Part of this site is greasy and part is polar, and a binder has to satisfy both at once. The target is the plasmid stabilization protein from Bacteroidota. It offers helices with nonpolar side chains and aromatic rings, but charged groups, amides, threonines and histidines sit close by. How can an antibody bury the first kind of surface without leaving the second kind unsatisfied? All structures and outcomes here are computed, not measured: they are what a prediction model expects, and real binding may differ.

The target sequence: MEKIIIYLPEVRIYFNDLMDVLFKQEYFGFMDSAEEYVLKIKSFIEENIATFPAKNTPVELQQYGEKYLTYKANEHTSWYIFFSQIEQNYFIKFITNNHTSLAAKLNIDY

The starting antibody, heavy and light variable domains: VH: QVQLVQSGGGLVQPGGSLRVSCAASGFDLKYSYMDWVRQAPGKGFEWVGRSRDKYHNYTTEYAASVRGRFTISRHTSEDLLYLELNTVKTEDTAVYFCARVRVFPLPPVFLALGMDIWGQGTMVTVSS VL: DIQMTQSPSSVSASVGDRVIITCRASQGIDYLLAWYQQKPGRAPRLLIYDASTLYSGVPSRFSGRGSGTEFTLTINSLQPEDFATYYCQQAYSTPWTFGGGTKVEIK

Here is the predicted structure of the unmutated complex.
């Protein structure tokens, strides 16, 4: 069965805002590099959401979805992608990173 | 070419006021965090304050030692940053630098990483 | 405020020497540390941020490492243009605070 990935409006807006601020702060220097950064996050989701072992979302954060993926973008930055699944439909509901206070509520490992 | 060119400064009596200016070229000041840092003669550095970018509505933050006396402002249409020093004290004597902050924008958190472009410095001397 | 302790305060070295400068934070600052070089009468120059990330245009003989509370700047094979004062700066929280500096002098 082929999976379907649906990015909710908040997540689509977030990706556009992230790309815009990466370019305007001149972090990468070029819009193409900011676009590539966002594309790598999306590609990770699309390649891994059906097969990679997702973690259960803590109760405090269940409003964002029942499970989440972790994407390690580099040595210091991880992205947490929250989703709900109905059959083969994956609804991407929220995204945050390890530098936020919200991410501190994730029991990231032991 | 990306650069910051400073002007203003000079001699001022205790209790007086003056303004230091910082002109940006080669980048858009509206989308930059900008810091003021000072260095007393023969000494290390003290962070003075910050003006955030347009995304954060240019909000400012100050070190406790200058809060209420110093004001950071911008003329964004002319790529100018200002530091207004009011009610100055002898301990405010220093070379004042404006600097562009290198930021990794990870909304809602913008990580300020250090200062990658510096002005040449402006000497402020507070003396009777 | 986070206090940064830098050592040594000065070092005499010859061209080609390896120089190591240490910076210690009064609390954990993760990897959020920058290193600067300053020559007399000049503005500082950013060398390293995120403890170990070399800024664009900085020679590869400069390297940084560390996390938490202890950090080092290493200059491999000191060059004539490297005689300067070096400062660390924590970027973990405002107010940003600096080490006291390390003056690297010709022997």
């Amino acid at each position: 069965m082929e999976k379907i990935i649906i990015y909710l409006p908040e997540v689509r807006i977030y990706f556009n805002d992230l790309m815009d601020v990466l370019f305007k702060q001149e972090y990468f220097g070029f819009m193409d590099s900011a676009e590539e950064y966002v594309l790598k996050i999306k590609s990770f989701i699309e390649e891994n959401i059906a097969t990679f072992p997702a973690k259960n979302t803590p109760v405090e954060l269940q409003q964002y979805g029942e499970k989440y993926l972790t994407y390690k973008a580099n040595e210091h930055t991880s992205w947490y992608i929250f989703f709900s699944q109905i059959e083969q439909n994956y609804f991407i509901k929220f995204i945050t990173n390890n530098h936020t206070s919200l991410a501190a509520k994730l029991n990231i490992d032991y | 070419q990306v650069q910051l060119v400073q002007s203003g400064g000079g001699l001022v009596q205790p209790g007086g006021s003056l303004r230091v200016s910082c002109a940006a070229s080669g980048f858009d000041l509206k989308y930059s965090y900008m810091d003021w840092v000072r260095q007393a003669p023969g000494k290390g550095f003290e962070w003075v304050g910050r003006s955030r970018d347009k995304y954060h509505n240019y909000t400012t933050e100050y070190a406790a030692s200058v809060r209420g006396r110093f004001t950071i402002s911008r003329h964004t249409s002319e790529d100018l940053l200002y530091l207004e020093l009011n009610t100055v004290k002898t301990e405010d004597t220093a070379v004042y630098f404006c600097a562009r902050v290198r930021v990794f924008p990870l909304p809602p958190v913008f990580l300020a990483l250090g200062m990658d472009i510096w002005g040449q410095g402006t000497m402020v001397t507070v003396s009777s | 405020d986070i206090q940064m302790t830098q050592s040594p305060s000065s070092v005499s070295a010859s061209v080609g020497d390896r120089v190591i400068i240490t910076c210690r934070a009064s609390q954990g600052i993760d990897y959020l540390l920058a290193w600067y070089q300053q020559k007399p009468g000049r503005a500082p120059r950013l060398l390293i941020y995120d403890a170990s990330t070399l800024y664009s245009g900085v020679p590869s003989r400069f390297s940084g490492r560390g996390s938490g509370t202890e950090f080092t700047l290493t200059i491999n094979s000191l060059q004539p243009e490297d005689f300067a004062t070096y400062y660390c700066q924590q970027a973990y929280s405002t107010p940003w605070t600096f080490g006291g500096g390390t003056k690297v002098e010709i022997k």

Antibody residues carry the prefix H: (heavy) or L: (light) and are numbered sequentially along each chain; target residues are called "target". In the starting model, the long CDR-H3 loop does most of the work. H:F104 packs against target L22, Y27 and Y37, while H:L106 reaches target T77, W79 and H99. H:R100 forms a salt bridge with target E26. CDR-H1 and CDR-H2 cover target V21, K24 and Q25, and L:Y31 rests on target H76.

What happens if H:L106→Y, in CDR-H3, is combined with L:D50→Q, in CDR-L2? Predicted binding is far weaker, so the parent sequence stays as it is. H:L106 packs on target T77, W79 and H99 and its backbone hydrogen-bonds to target N97; L:D50 only grazes target H76. The model finds no reliable placement for the pair, and this candidate alone cannot say which change matters.

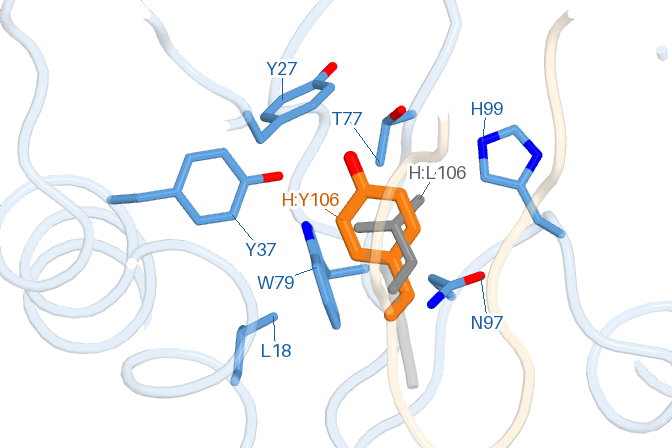
H:L106→Y with the old side chain gray, the new one orange and target residues blue, including T77, W79, N97 and H99. Only one of the repeated predictions is pictured each time, with dashes for its possible hydrogen bonds; some don't hold up in repeat predictions, and the text doesn't count them.

Does L:D50→Q do better alone? No: the single change is predicted to bind far more weakly, and it is not kept. L:D50 has only a slight contact with target H76, and the glutamine has no dependable pose. So small a contact does not explain so large a loss.

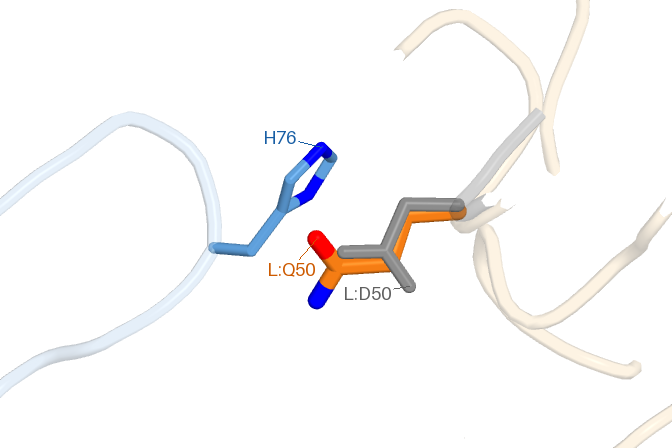
L:D50→Q beside target H76.

And H:L106→Y alone? It is inferior by the computed score, though not drastically, and the parent sequence keeps leucine. The tyrosine adds a hydrogen bond to target T77 and still packs on T77, W79, N97 and H99, but the backbone bond to N97 is gone. L:Y31 also gains a hydrogen bond to the backbone of target H76. Losing the backbone bond may contribute, but the contacts do not settle the matter.

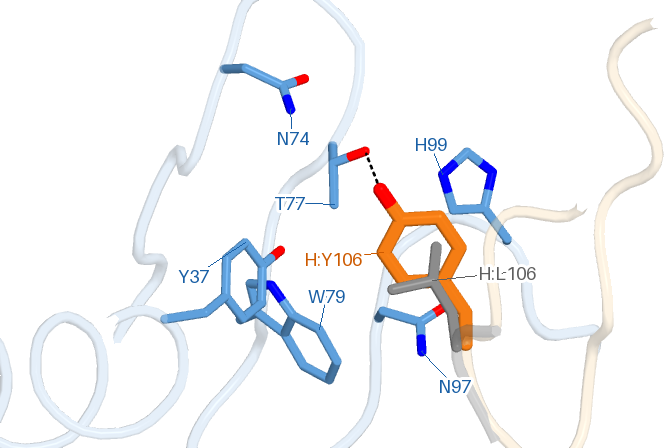
H:L106→Y near target T77, W79, N97 and H99.

Can the site accept H:S32→E in CDR-H1 together with H:F104→Q and H:L106→P in CDR-H3? This candidate is expected to hurt binding badly, and all three changes are dropped. H:F104 fills a patch formed by target L22, Y27 and Y37, H:L106 covers T77, W79 and H99, and H:S32 barely reaches Q25. The replacements have no trustworthy pose. Putting a polar amide in place of an aromatic ring on a greasy patch is a plausible part of the problem, but the three effects are not separated.

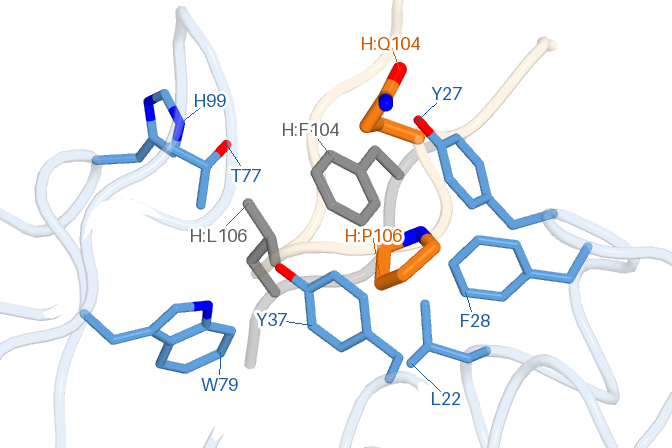
H:L106→P and H:F104→Q laid onto the parent pose, with target L22, Y27, Y37, T77, W79 and H99.

What if two tyrosines lose their hydroxyls, through H:Y31→F in CDR-H1 and H:Y55→F in CDR-H2, while H:S32→N changes the residue between the CDR-H1 tyrosine and its neighbor? Predicted binding drops sharply, and the parent sequence is unchanged. H:Y31 packs on target K24 and makes a backbone hydrogen bond to Q25; H:Y55 packs on V21. The hydroxyls are not seen bonding to the target in this model, so the listed contacts do not explain the loss, and no single change can be blamed.

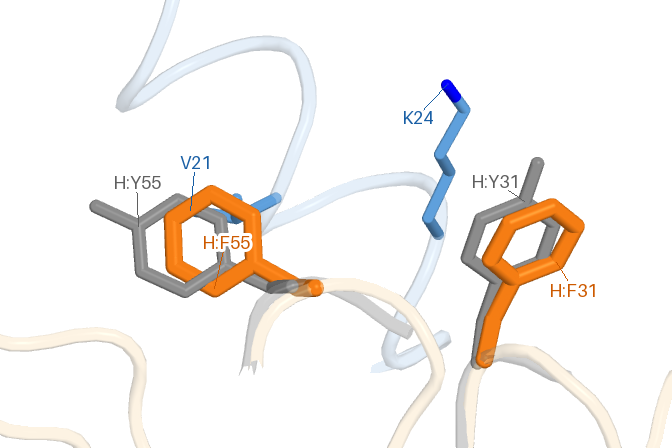
H:Y31→F and H:Y55→F laid onto the parent pose, with target V21 and K24.

Would a barer CDR-H1, with H:Y31→G and H:S32→G, work alongside H:V109→R in CDR-H3? By the computed score it is far inferior, and none of it is carried forward. Glycine removes the ring that packs on target K24, and arginine replaces a small nonpolar side chain that packs on H99 and T100. Lost packing surface may contribute, but the model gives no firm pose and the changes come together.

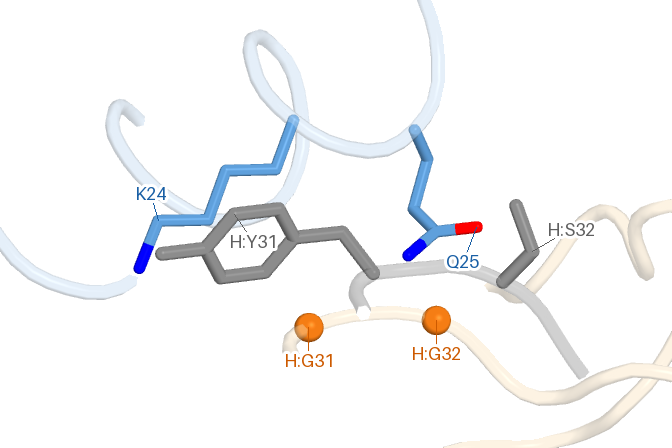
H:Y31→G and H:S32→G near target K24 and Q25.

How much can one proline matter? Take H:P108→G, in CDR-H3. Alone, it is predicted to bind far more weakly, so proline remains. H:P108 packs on target T100; glycine has no side chain to do so and makes the loop more flexible, which may be why the predicted placement becomes unreliable.

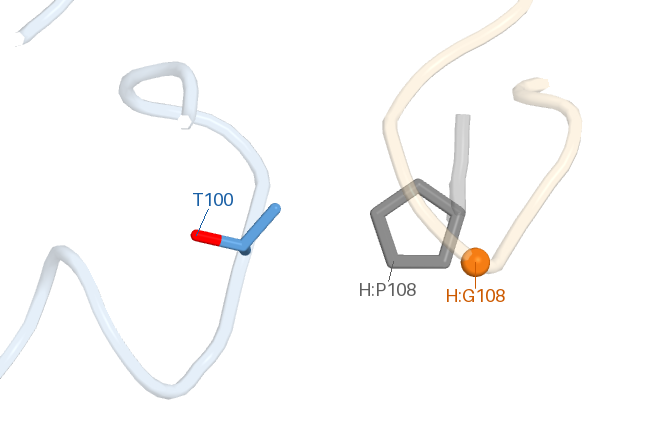
H:P108→G laid onto the parent pose, with target T100.

H:D53, in CDR-H2, hydrogen-bonds to target Q25. Is H:D53→S a sacrifice? Predicted binding is stronger, and serine joins the parent sequence. Yet S53 only brushes Q25, and H:V103 no longer packs there. The change removes a negative charge, but the contacts do not show why that helps.

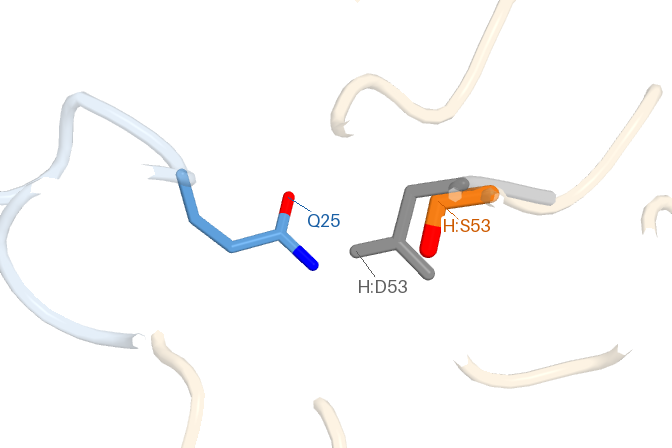
H:D53→S beside target Q25.

Now H:L106→Y returns on this new parent, with H:P107→L next to it in CDR-H3 and H:Y33→W in CDR-H1. Does the company matter? The candidate is predicted to bind more tightly, and all three changes are kept. Y106 again hydrogen-bonds to target T77 and packs on T77, W79, N97 and H99. L107 keeps the backbone bond to Y14 and moves its packing from V21 to Y14, D17 and L18, while W33 has no steady contact. H:V103 and L:D50 gain backbone bonds to Q25 and H76, and H:L113 now packs on Y27; H:P105 and H:P108 lose some packing. Leucine's larger nonpolar side chain may suit the helix surface, but the gain belongs to the set.

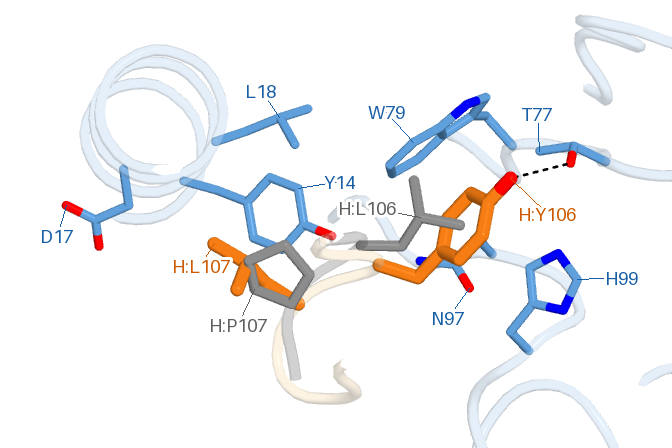
H:L106→Y and H:P107→L with target Y14, D17, L18, T77, W79, N97 and H99.

Does a negative charge matter at L:Y49→E, a framework position? Predicted binding is about the same, and the parent sequence keeps tyrosine. Both side chains barely reach target Y27, so there is probably little contact to gain or lose.

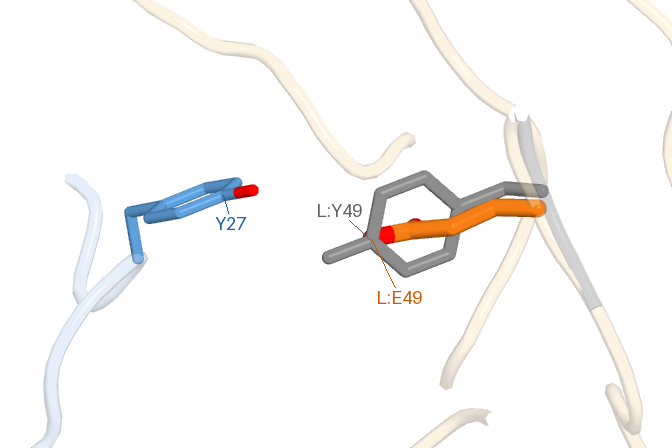
L:Y49→E near target Y27.

Can H:V103→P hold its place in CDR-H3? It is expected to hurt binding severely, and valine stays. H:V103 makes a backbone hydrogen bond to target Q25. Proline is rigid and has less backbone hydrogen-bonding capacity, which may explain why no dependable pose emerges.

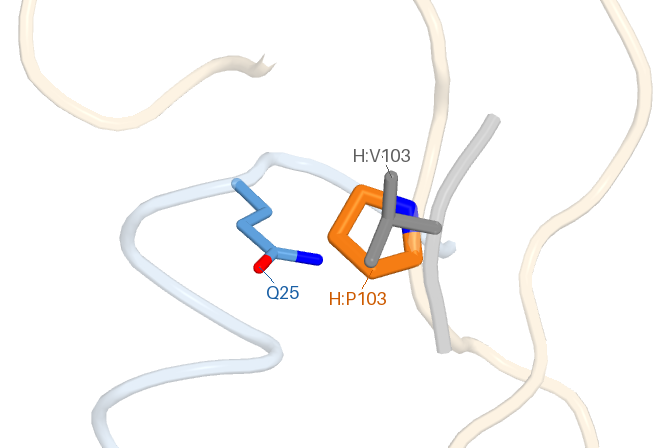
H:V103→P laid onto the parent pose, with target Q25.

What do H:L113→I, in CDR-H3, and L:Y31→V, in CDR-L1, do as a pair? Predicted binding is much weaker, and both are rejected. I113 barely meets target Y27, where leucine packed. V31 still packs on H76 but cannot form the tyrosine's hydrogen bond to H99, and L:D50 loses its backbone bond to H76. Losing these contacts fits the result, without showing which loss counts most.

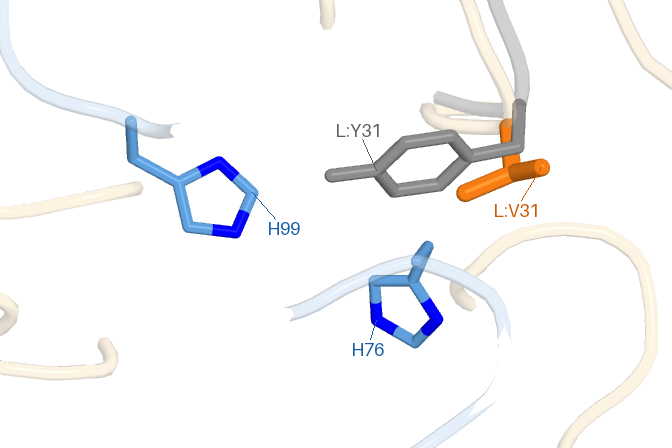
L:Y31→V with target H76 and H99.

Suppose H:L107→P restores the starting residue in CDR-H3, while H:D28→Y alters CDR-H1 and L:Y31→F alters CDR-L1. The candidate is far inferior by the computed score, so the parent sequence stands. At risk are L107's packing on target Y14, D17 and L18 and the L:Y31 hydrogen bond to H99, which phenylalanine cannot make. H:D28 barely touches E26. The pose is too uncertain to assign a cause.

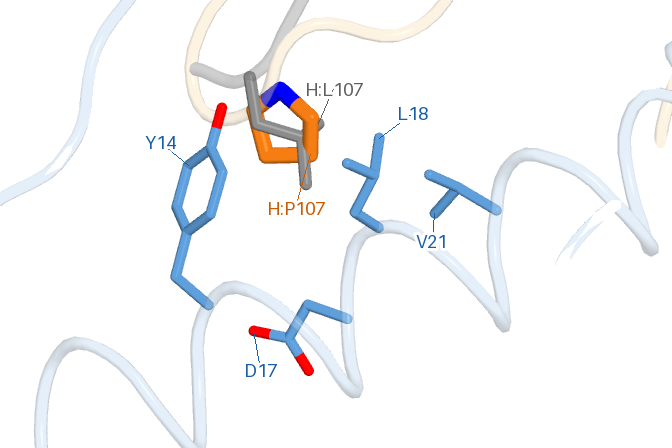
H:L107→P near target Y14, D17, L18 and V21.

What follows from trimming H:Y55→T in CDR-H2 and H:R102→T in CDR-H3 while making the framework greasier with L:Y49→L? Predicted binding falls steeply, and nothing is kept. T55 loses its packing on target V21, and T102 keeps its packing on Y27 but not the arginine's hydrogen bond to that residue's backbone. New contacts with F30 and M31 appear, yet this extra greasy contact evidently does not compensate in the model.

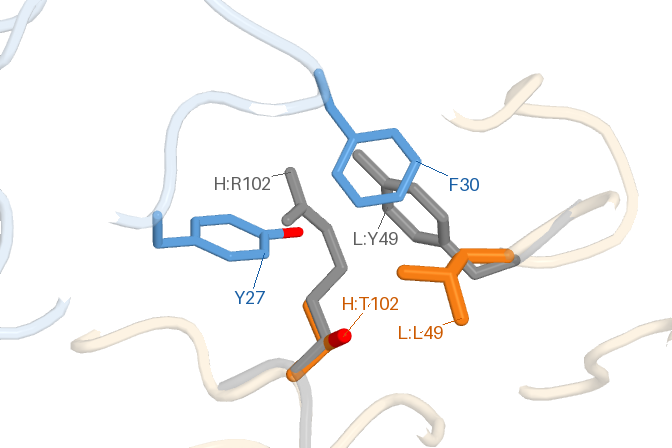
H:R102→T and L:Y49→L with target Y27 and F30.

L:D50→Q comes back on the current parent, paired with H:H56→N in CDR-H2. Is the verdict the same as before? No: predicted binding is stronger, and both changes are carried forward. Q50 packs on target H76 but loses the backbone bond there, and N56 has no steady contact. Elsewhere H:Y55 gains a hydrogen bond to D20 and packing on K24, while H:Y106, H:F110 and H:L113 each lose a contact. The polar bond at H:Y55 may help, but the pair's effects are not separated.

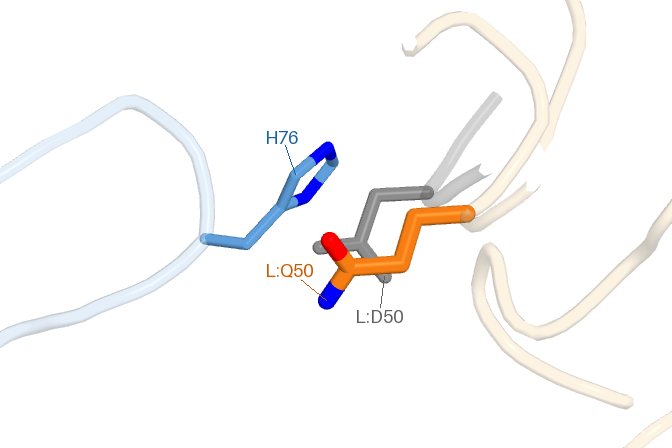
L:D50→Q beside target H76.

Finally, can aliphatic side chains serve at H:Y31→L, in CDR-H1, and H:P108→I, in CDR-H3? The pair is predicted to bind far more weakly, and the parent sequence is retained. H:Y31 packs on target K24, whereas H:P108 now barely touches T100. Leucine lacks tyrosine's aromatic ring, a possible factor, but the model offers no reliable pose and the changes are not isolated.

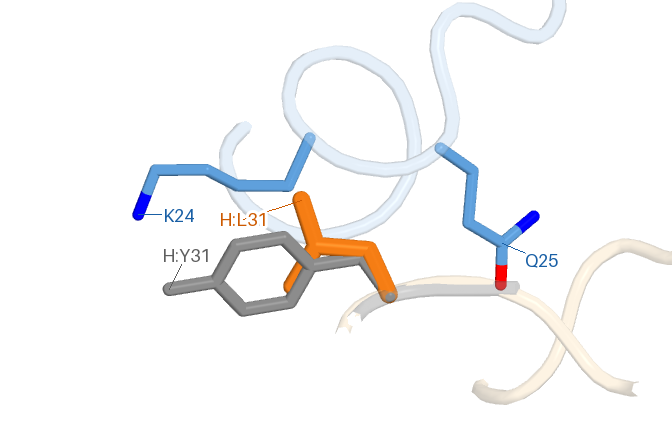
H:Y31→L laid onto the parent pose, with target K24 and Q25.

The overall best is therefore the parent carrying H:Y33→W, H:D53→S, H:H56→N, H:L106→Y, H:P107→L and L:D50→Q. Its predicted binding is far stronger than that of the starting antibody.

The final sequence: VH: QVQLVQSGGGLVQPGGSLRVSCAASGFDLKYSWMDWVRQAPGKGFEWVGRSRSKYNNYTTEYAASVRGRFTISRHTSEDLLYLELNTVKTEDTAVYFCARVRVFPYLPVFLALGMDIWGQGTMVTVSS VL: DIQMTQSPSSVSASVGDRVIITCRASQGIDYLLAWYQQKPGRAPRLLIYQASTLYSGVPSRFSGRGSGTEFTLTINSLQPEDFATYYCQQAYSTPWTFGGGTKVEIK

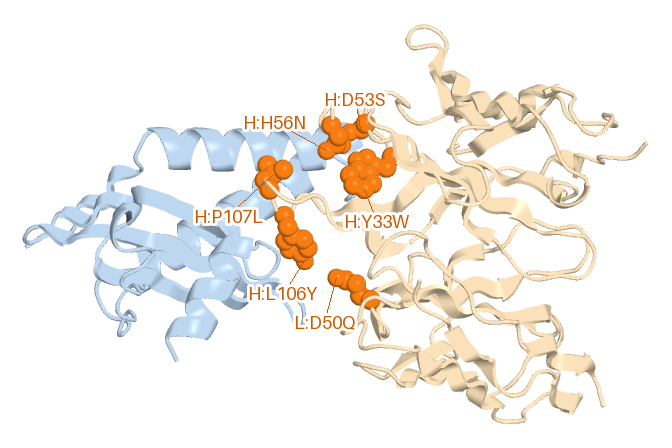
The whole final complex, with the target pale blue, the binder pale orange and the changed side chains as orange spheres.

What does this target want from a binder? The predictions favor a CDR-H3 that carries the center: aromatic H:F104 against target L22, Y27 and Y37, and nonpolar H:L107 against Y14 and L18. H:Y106 can both pack and hydrogen-bond around T77, N97 and H99, but tyrosine scores worse there alone and appears in a better design only with its companions. At the edges, tyrosines at H:Y31, H:Y55 and L:Y31 meet K24, V21 with D20, and H76 with H99; their replacements fail only in groups, so keeping them is prudent rather than proven. Serine is favored over aspartate at H:53. Glutamine at L:50 depends on context: it is harmful alone in the starting antibody, yet part of a later gain. The clearest things to avoid, each tested alone, are proline at H:103 and glycine at H:108.